A binder for this site on the bacterial mRNA interferase YoeB has to cover a chemically mixed surface, where strands and loops put aromatic side chains and exposed backbone next to charges of both signs. All structures here are predictions, and effects on binding are computed from them rather than measured.

Target sequence: MVVEISRKFTKQYDKAPLVIRLSFQNRLRIFKEAPYAPILQNHWLKGEWLGHRSINITGDWRAIYFHIDEQRVVFRAIGTHSQLYNK

Starting antibody Fv: VH: EVQLVESGAEVKKPGSSVKVSCKASGYTPKNYLDHWVRQAPGQGLEWMGGIINIYGIPYYAQKFQGRVTITADESTSTAYMELSSLRSEDTAVYYCARITEETATAIDVWGQGTTVTVSS VL: QSALTQPASVSGSLGQSVTISCTGTSSDVGGNDDVSWYQQHPGKAPNLMIYENKRASGVSNRFSGSKSGNTASLTISGLQAEDEADYYCSSMGTAVRIVFGGGTKLTVL

This is the structural model for those sequences.
């Protein structure tokens, strides 16, 4: 699994608390080896995020990604459930 | 409600290409994913590919990689699937299909199907 | 990605219940991904019946879906003649790809 990070993700990530940034690094390591590991709760999204998947970080924090192809993904956004889904 | 209306049936010779159109009519939601699925006579459903509309990124089944091109024209609400180097095995009904934000992972709108017959 | 496996055919008597299975690997049905079910009558486009173990709009409550491990099931209770059709399971695996099962022909006796 080749992982790319979008500029939007980087901006949100840099604003996230340190514990979230460290937790994401751990989740990303798991994701690269086993993207469907139960701890990630990896699932398809609805609404504005149609065609995207979500992984859990910790608490109500999520990271959102999509596939460029079977082997390459782009992480598009990171935030709380409210920040990502409330509109 | 959105409806998907496909172009008419086609009879093609081996080695040629076919381009099937799929026009969305009625209310079209902001977010959707378009797919193409075919069905040979007496056979099951076979996914050919799809497109993520907001990024314009097509995905192709490995079997069709190099022969299929999936595009979309937002200004006309029309998607296209082009299959080149046709063979008799490509004789099938070709469906355009849409996943809307309501289901997120399941095709909830199907076109009526376009019969493509490939014969000498 | 991997194929989803369905029985080629199933049968049931009028008024009875039938269950159609759909088995994949953890990569096909992995994570929290759900299986969807389609009904197809001869000469017609497929029609969505079940997604996320919910009935699609307008679908009879005689149809229900479930999932356990790598196996999803479609159960049709109170079989009627019009239920005779082909049934396909499907999942959206990785990369917005769709995997279909081979289909199951339901015969109502």
């Amino acid at each position: 699994m080749v992982v790319e990070i979008s500029r939007k993700f980087t901006k949100q990530y840099d604003k996230a608390p340190l514990v979230i940034r460290l937790s994401f690094q751990n989740r990303l390591r798991i994701f690269k080896e086993a993207p469907y590991a139960p701890i990630l709760q990896n699932h398809w999204l609805k609404g504005e995020w149609l065609g995207h998947r979500s992984i859990n970080i910790t608490g109500d924090w999520r990271a959102i990604y999509f596939h460029i192809d079977e082997q390459r993904v782009v992480f598009r956004a990171i935030g709380t459930h409210s920040q990502l889904y409330n509109k | 409600e959105v409806q998907l209306v496909e172009s008419g049936a086609e009879v093609k010779k081996p080695g040629s290409s076919v381009k099937v159109s799929c026009k969305a009519s009625g209310y079209t939601p902001k977010n959707y994913l378009d797919h193409w699925v075919r069905q040979a006579p007496g056979q099951g459903l076979e996914w050919m590919g799809g497109i993520i509309n907001i990024y314009g990124i097509p995905y192709y089944a490995q079997k069709f990689q190099g022969r299929v091109t999936i595009t979309a024209d937002e200004s006309t609400s029309t998607a296209y699937m082009e299959l080149s180097s046709l063979r008799s095995e490509d004789t099938a009904v070709y469906y355009c299909a849409r996943i809307t934000e309501e289901t997120a992972t399941a095709i909830d709108v199907w076109g009526q199907g376009t019969t493509v017959t490939v014969s000498s | 990605q991997s194929a989803l496996t369905q029985p080629a055919s199933v049968s049931g008597s009028l008024g009875q219940s039938v269950t159609i299975s759909c088995t994949g690997t953890s990569s096909d049905v992995g994570g929290n991904d759900d299986v969807s079910w389609y009904q197809q009558h001869p000469g017609k486009a497929p029609n969505l019946m079940i997604y996320e173990n919910k009935r699609a709009s307008g679908v009879s409550n005689r149809f229900s879906g479930s999932k356990s491990g790598n196996t999803a099931s479609l159960t049709i209770s109170g079989l009627q003649a019009e239920d005779e059709a082909d049934y396909y399971c499907s999942s959206m695996g990785t990369a917005v790809r769709i995997v279909f099962g081979g289909g199951t022909k339901l015969t109502v006796l």

Binder residues are labelled VH or VL, unlabelled residues belong to the target, and numbering is sequential along each chain. Each candidate is made from and compared with the reference, the best design so far, which is initially the starting Fv.

The first candidate carries VH L33R in CDR-H1, where the leucine rests against Leu50 and Gly51 in a target loop. It is expected to be a far weaker binder, and the leucine stays. No reliable pose emerges, so the arginine's contacts are unknown, but a long, charged side chain probably fits poorly on this small nonpolar patch.

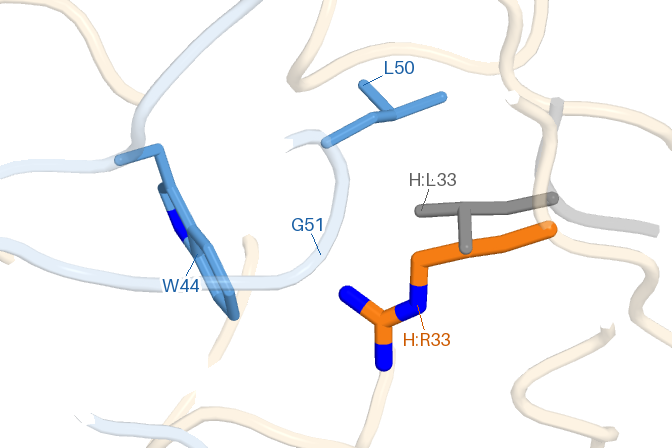
VH L33R is shown with the old side chain in gray, the new one in orange, and target Trp44, Leu50 and Gly51 in blue. Only one of the repeated predictions is pictured each time, with dashes for its possible hydrogen bonds; the description keeps to bonds found in a majority of the models.

In CDR-H2, VH I52M replaces an isoleucine that only grazes His67. The predicted effect is positive, and this candidate becomes the reference. The methionine lies against Gly51 and His52, while VH Asn31 gains a hydrogen bond to the Glu48 backbone and VH Tyr59 loses its packing against His67. A flexible, unbranched chain may reach surface that isoleucine cannot.

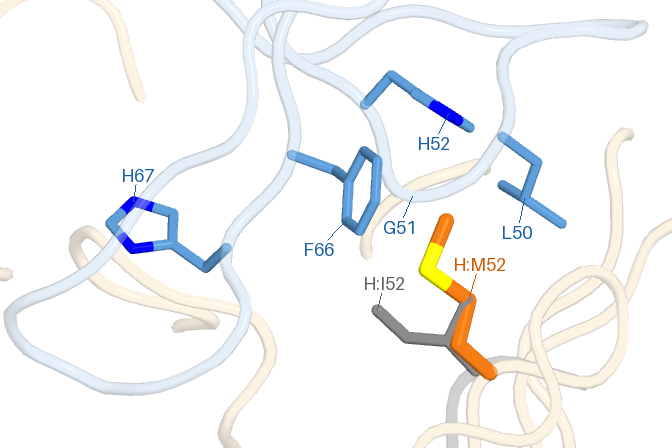
VH I52M is shown with target Gly51, His52, Phe66 and His67.

VL G30E gives a side chain to a CDR-L1 position with no consistent target contact. The predicted effect is neutral, so the reference keeps glycine. The glutamate reaches Tyr36, but this contact apparently adds little.

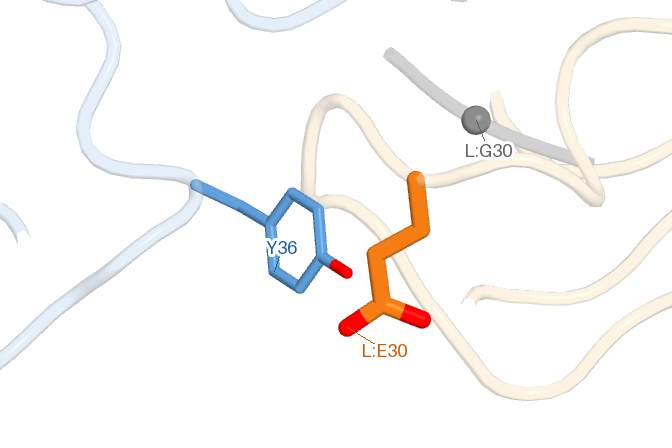
VL G30E is shown near target Tyr36, with the old binder overlaid on the new pose.

VH Y55F removes the hydroxyl from a CDR-H2 tyrosine that hydrogen-bonds to His52 and sits against His52 and Phe66. The predicted effect is strongly negative, and the edit is dropped. Phenylalanine retains the packing and also touches Arg76, but cannot form the hydrogen bond. This suggests that the hydroxyl supplies much of the tyrosine's value.

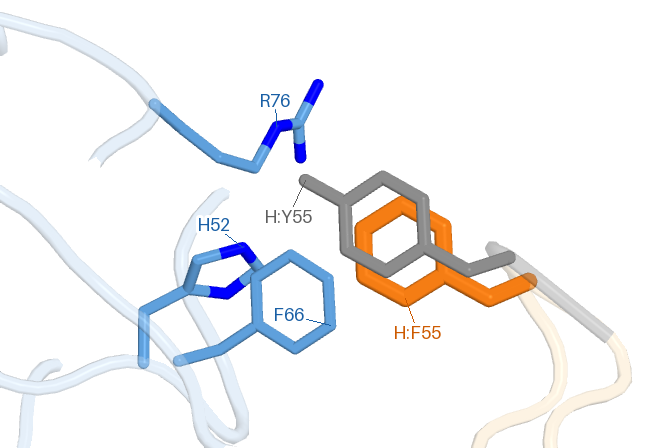
VH Y55F appears beside target His52, Phe66 and Arg76.

In CDR-L3, VL T94W replaces a threonine that contacts Tyr36 and hydrogen-bonds through its backbone to Tyr36 and His67. Predicted binding is about the same, and the reference stands. Tryptophan spreads over Met1, Pro35, Tyr36 and His67, while VH Tyr59 regains its packing against His67 and VL Val96 reaches Gly51. The backbone hydrogen bonds disappear, which may offset the added packing.

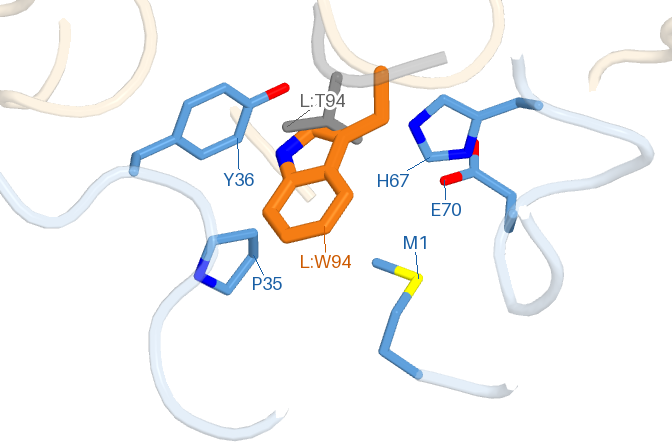
VL T94W is drawn with target Met1, Pro35, Tyr36 and His67.

VL T94L puts leucine in place of that same threonine beside Tyr36 and His67. This candidate is expected to be a stronger binder and becomes the reference, carrying VH I52M with it. Leucine contacts Pro35, Tyr36, Arg53 and His67 and keeps the backbone hydrogen bond to His67. A medium-sized nonpolar residue may suit this spot better than polar threonine or bulky tryptophan.

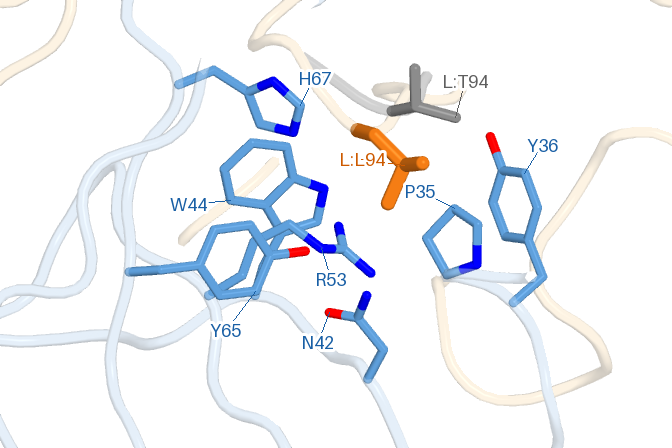
VL T94L is shown among target Pro35, Tyr36, Arg53 and His67.

VH Y59F alters a CDR-H2 tyrosine that, in the current reference, leans on His67 and hydrogen-bonds to its backbone. A weaker binder is expected, so tyrosine is retained. The phenyl ring meets His67 and Ile68, but this packing probably cannot make up for the lost hydrogen bond to the strand.

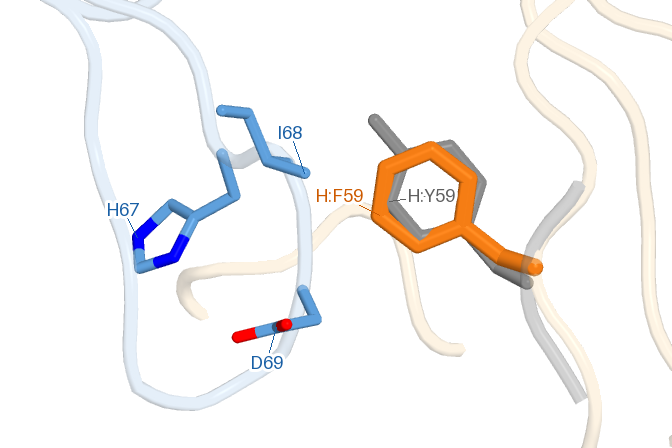
VH Y59F appears with target His67, Ile68 and Asp69.

Nearby, VH I57F exchanges an isoleucine lying against Phe66 for an aromatic residue. The candidate is expected to be a much weaker binder and is set aside. The ring touches Phe66 and Ile68, while VH Met52 loses contact with His52. The larger side chain may disturb how CDR-H2 sits, although the contacts alone do not explain so large a penalty.

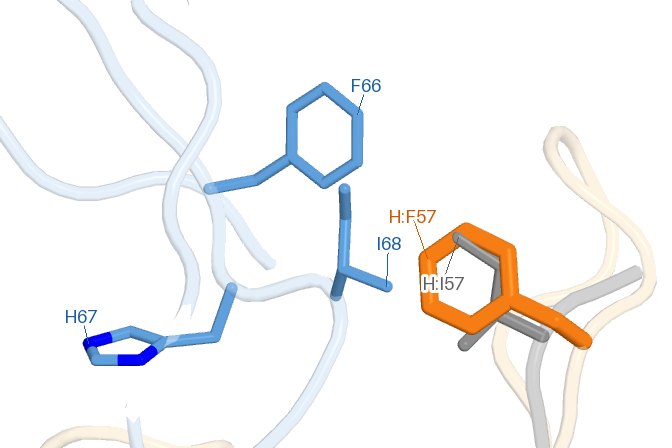
VH I57F is drawn beside target Phe66, His67 and Ile68.

VL G93W adds a large ring to a CDR-L3 glycine whose backbone hydrogen-bonds to Trp44. The predicted effect is neutral, and glycine stays. The tryptophan only brushes Trp44, without that bond, and VL Leu94 loses its Pro35 and Arg53 contacts and its hydrogen bond to His67. New contacts from VH Met52 to Phe66 and VL Ala95 to Asp69 may compensate.

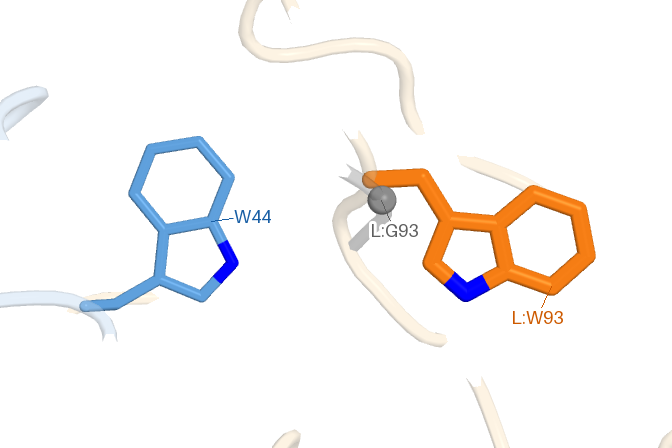
VL G93W is shown with target Trp44.

In CDR-H3, VH T105W enlarges a threonine that rests on Trp44. Here the predicted effect is negative, leaving the reference unchanged. The new ring still contacts only Trp44, and VH Met52 comes away from His52. The extra bulk seems to unsettle the fit without finding another partner.

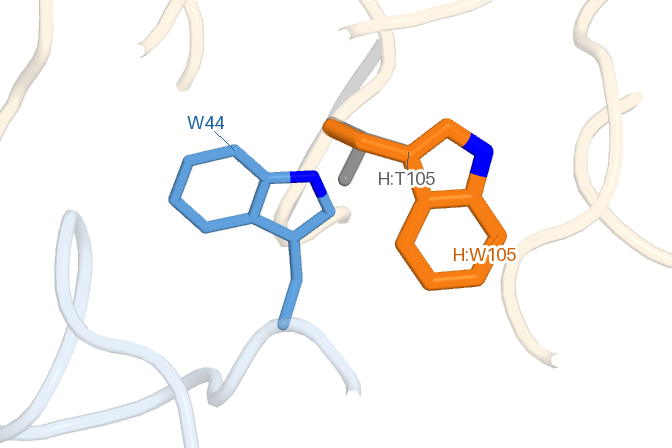
VH T105W appears next to target Trp44.

VL V96W changes a CDR-L3 valine that also lies against Trp44. The result is expected to be a weaker binder and is not kept. Tryptophan holds the Trp44 contact and hydrogen-bonds to the His67 backbone, and VH Tyr59 gains packing with Asp69 and a hydrogen bond to Glu70. However, VH Leu33 loses Leu50, VH Met52 loses His52 and VH Ile57 loses Phe66. Making room for the ring probably costs more VH packing than the new bonds repay.

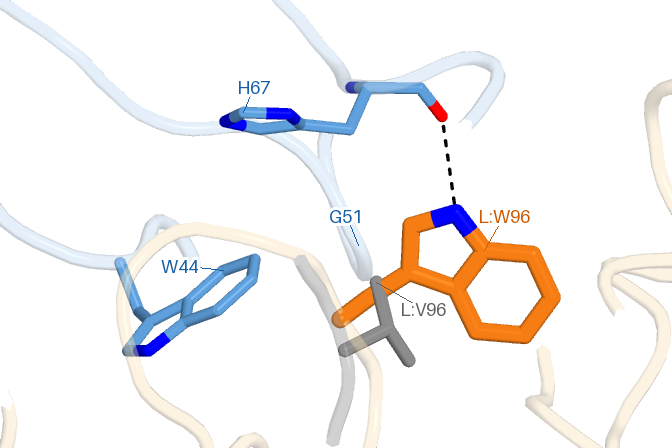
VL V96W is drawn with target Trp44, Gly51 and His67.

VH Y59R substitutes arginine for the tyrosine that touches His67 and bonds to its backbone. The predicted effect is negative, and tyrosine remains. Arginine hydrogen-bonds to the His67 and Ile68 backbone but lacks the ring's packing. CDR-L3 gains contacts with Gly51, Asp69 and Glu70, while VH Met52 loses His52 and VL Leu94 loses Pro35 and Tyr36. Together with VH Y59F, this suggests that the position needs both a ring and a hydrogen-bonding group.

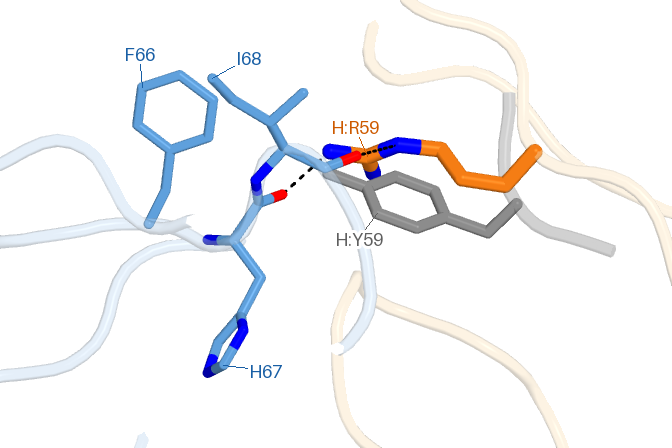
VH Y59R is shown alongside target Phe66, His67 and Ile68.

VH Y32T shrinks a CDR-H1 tyrosine that makes only glancing contact with Leu50. The candidate is expected to bind about as well as the reference and is not carried forward. Threonine is similarly marginal, although VH Asn31 gains a hydrogen bond to the Gly47 backbone and VH Met52 reaches Phe66. The tyrosine ring appears to contribute little to the interface.

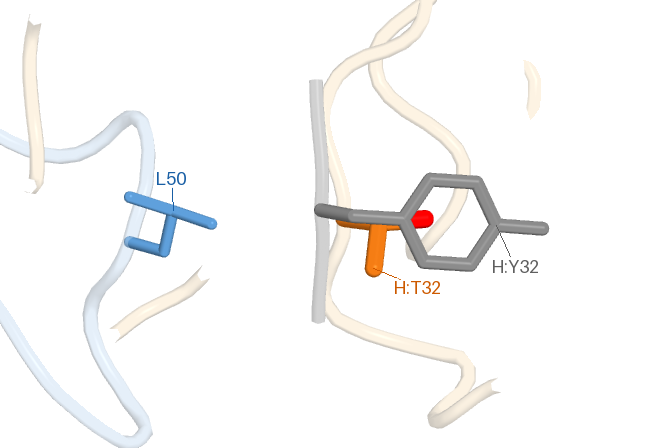
VH Y32T appears near target Leu50.

VH E101F replaces a CDR-H3 glutamate that sits against Gly47. With a neutral predicted effect, the reference again stands. Phenylalanine keeps the contact and adds a backbone-to-backbone hydrogen bond with Gly47. Such different side chains faring alike suggests that the negative charge is dispensable.

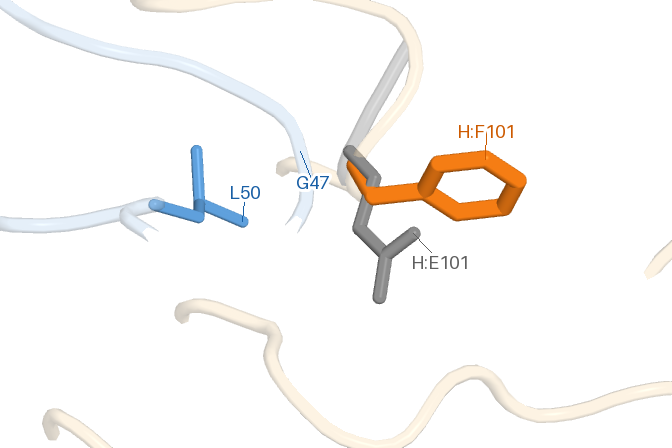
VH E101F is drawn with target Gly47 and Leu50.

VL L94P replaces the leucine that contacts Pro35, Tyr36, Arg53 and His67 and bonds through its backbone to His67. The predicted effect is positive, making this the new reference. Proline only skims Tyr36, His67 and Glu70, while VL Ala95 gains contact with Asp69 and VH Ile57 loses Phe66. These contacts do not explain the improvement. Proline is nonpolar and modest in size, like leucine, and its restricted backbone may also hold CDR-L3 in a favorable shape.

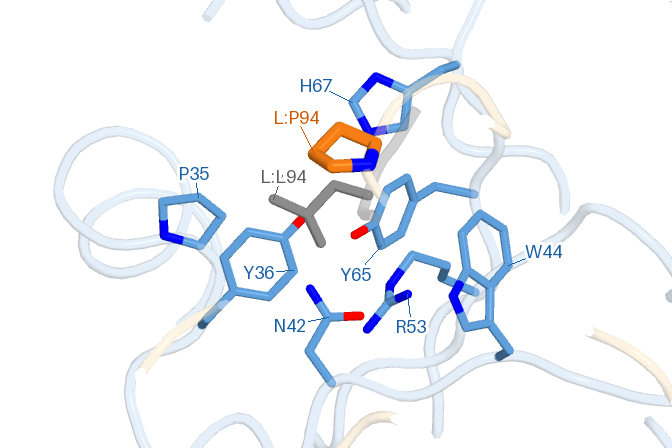
VL L94P is shown among target Pro35, Tyr36, Arg53 and His67.

The best design in the series combines VH I52M with proline at VL position 94 and is expected to be a far stronger binder than the start. Its interface is predicted with confidence.

Final sequence: VH: EVQLVESGAEVKKPGSSVKVSCKASGYTPKNYLDHWVRQAPGQGLEWMGGIMNIYGIPYYAQKFQGRVTITADESTSTAYMELSSLRSEDTAVYYCARITEETATAIDVWGQGTTVTVSS VL: QSALTQPASVSGSLGQSVTISCTGTSSDVGGNDDVSWYQQHPGKAPNLMIYENKRASGVSNRFSGSKSGNTASLTISGLQAEDEADYYCSSMGPAVRIVFGGGTKLTVL

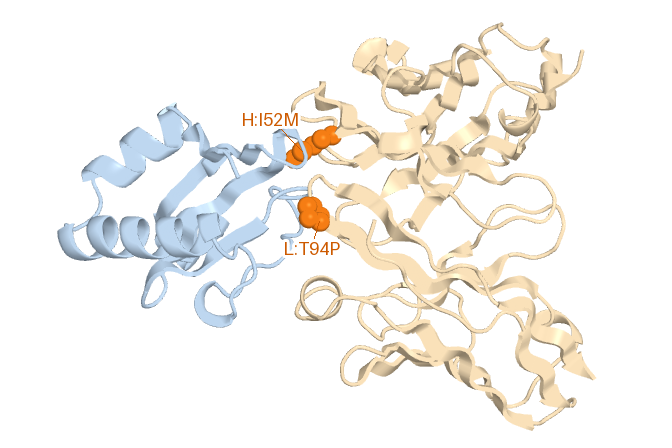
The whole final complex is shown with the target in pale blue, the binder in pale orange, and the changed side chains, VH Met52 and VL Pro94, as orange spheres.

Against this target, the predictions favor tyrosines that both pack and hydrogen-bond: VH Tyr55 at His52, Phe66 and Arg76, and VH Tyr59 at His67. They also favor nonaromatic, nonpolar side chains, with VH Leu33 over Leu50 and Gly51, VH Met52 at Gly51, and VH Ile57 near Phe66. At VL position 94, proline ranks highest, followed by leucine. Around Trp44, the compact VH Thr105 and VL Val96 are preferred to tryptophan. Modelled salt bridges join VL Asp33 to Arg53, VL Glu52 to Lys46 and VL Arg97 to Glu70, though no candidate tests their worth.

The predictions argue against arginine at VH position 33 or 59, removing either tyrosine hydroxyl, and placing large rings at VH position 57, VH position 105 or VL position 96. On this surface, they favor preserving hydrogen bonds and neighboring packing over adding bulk.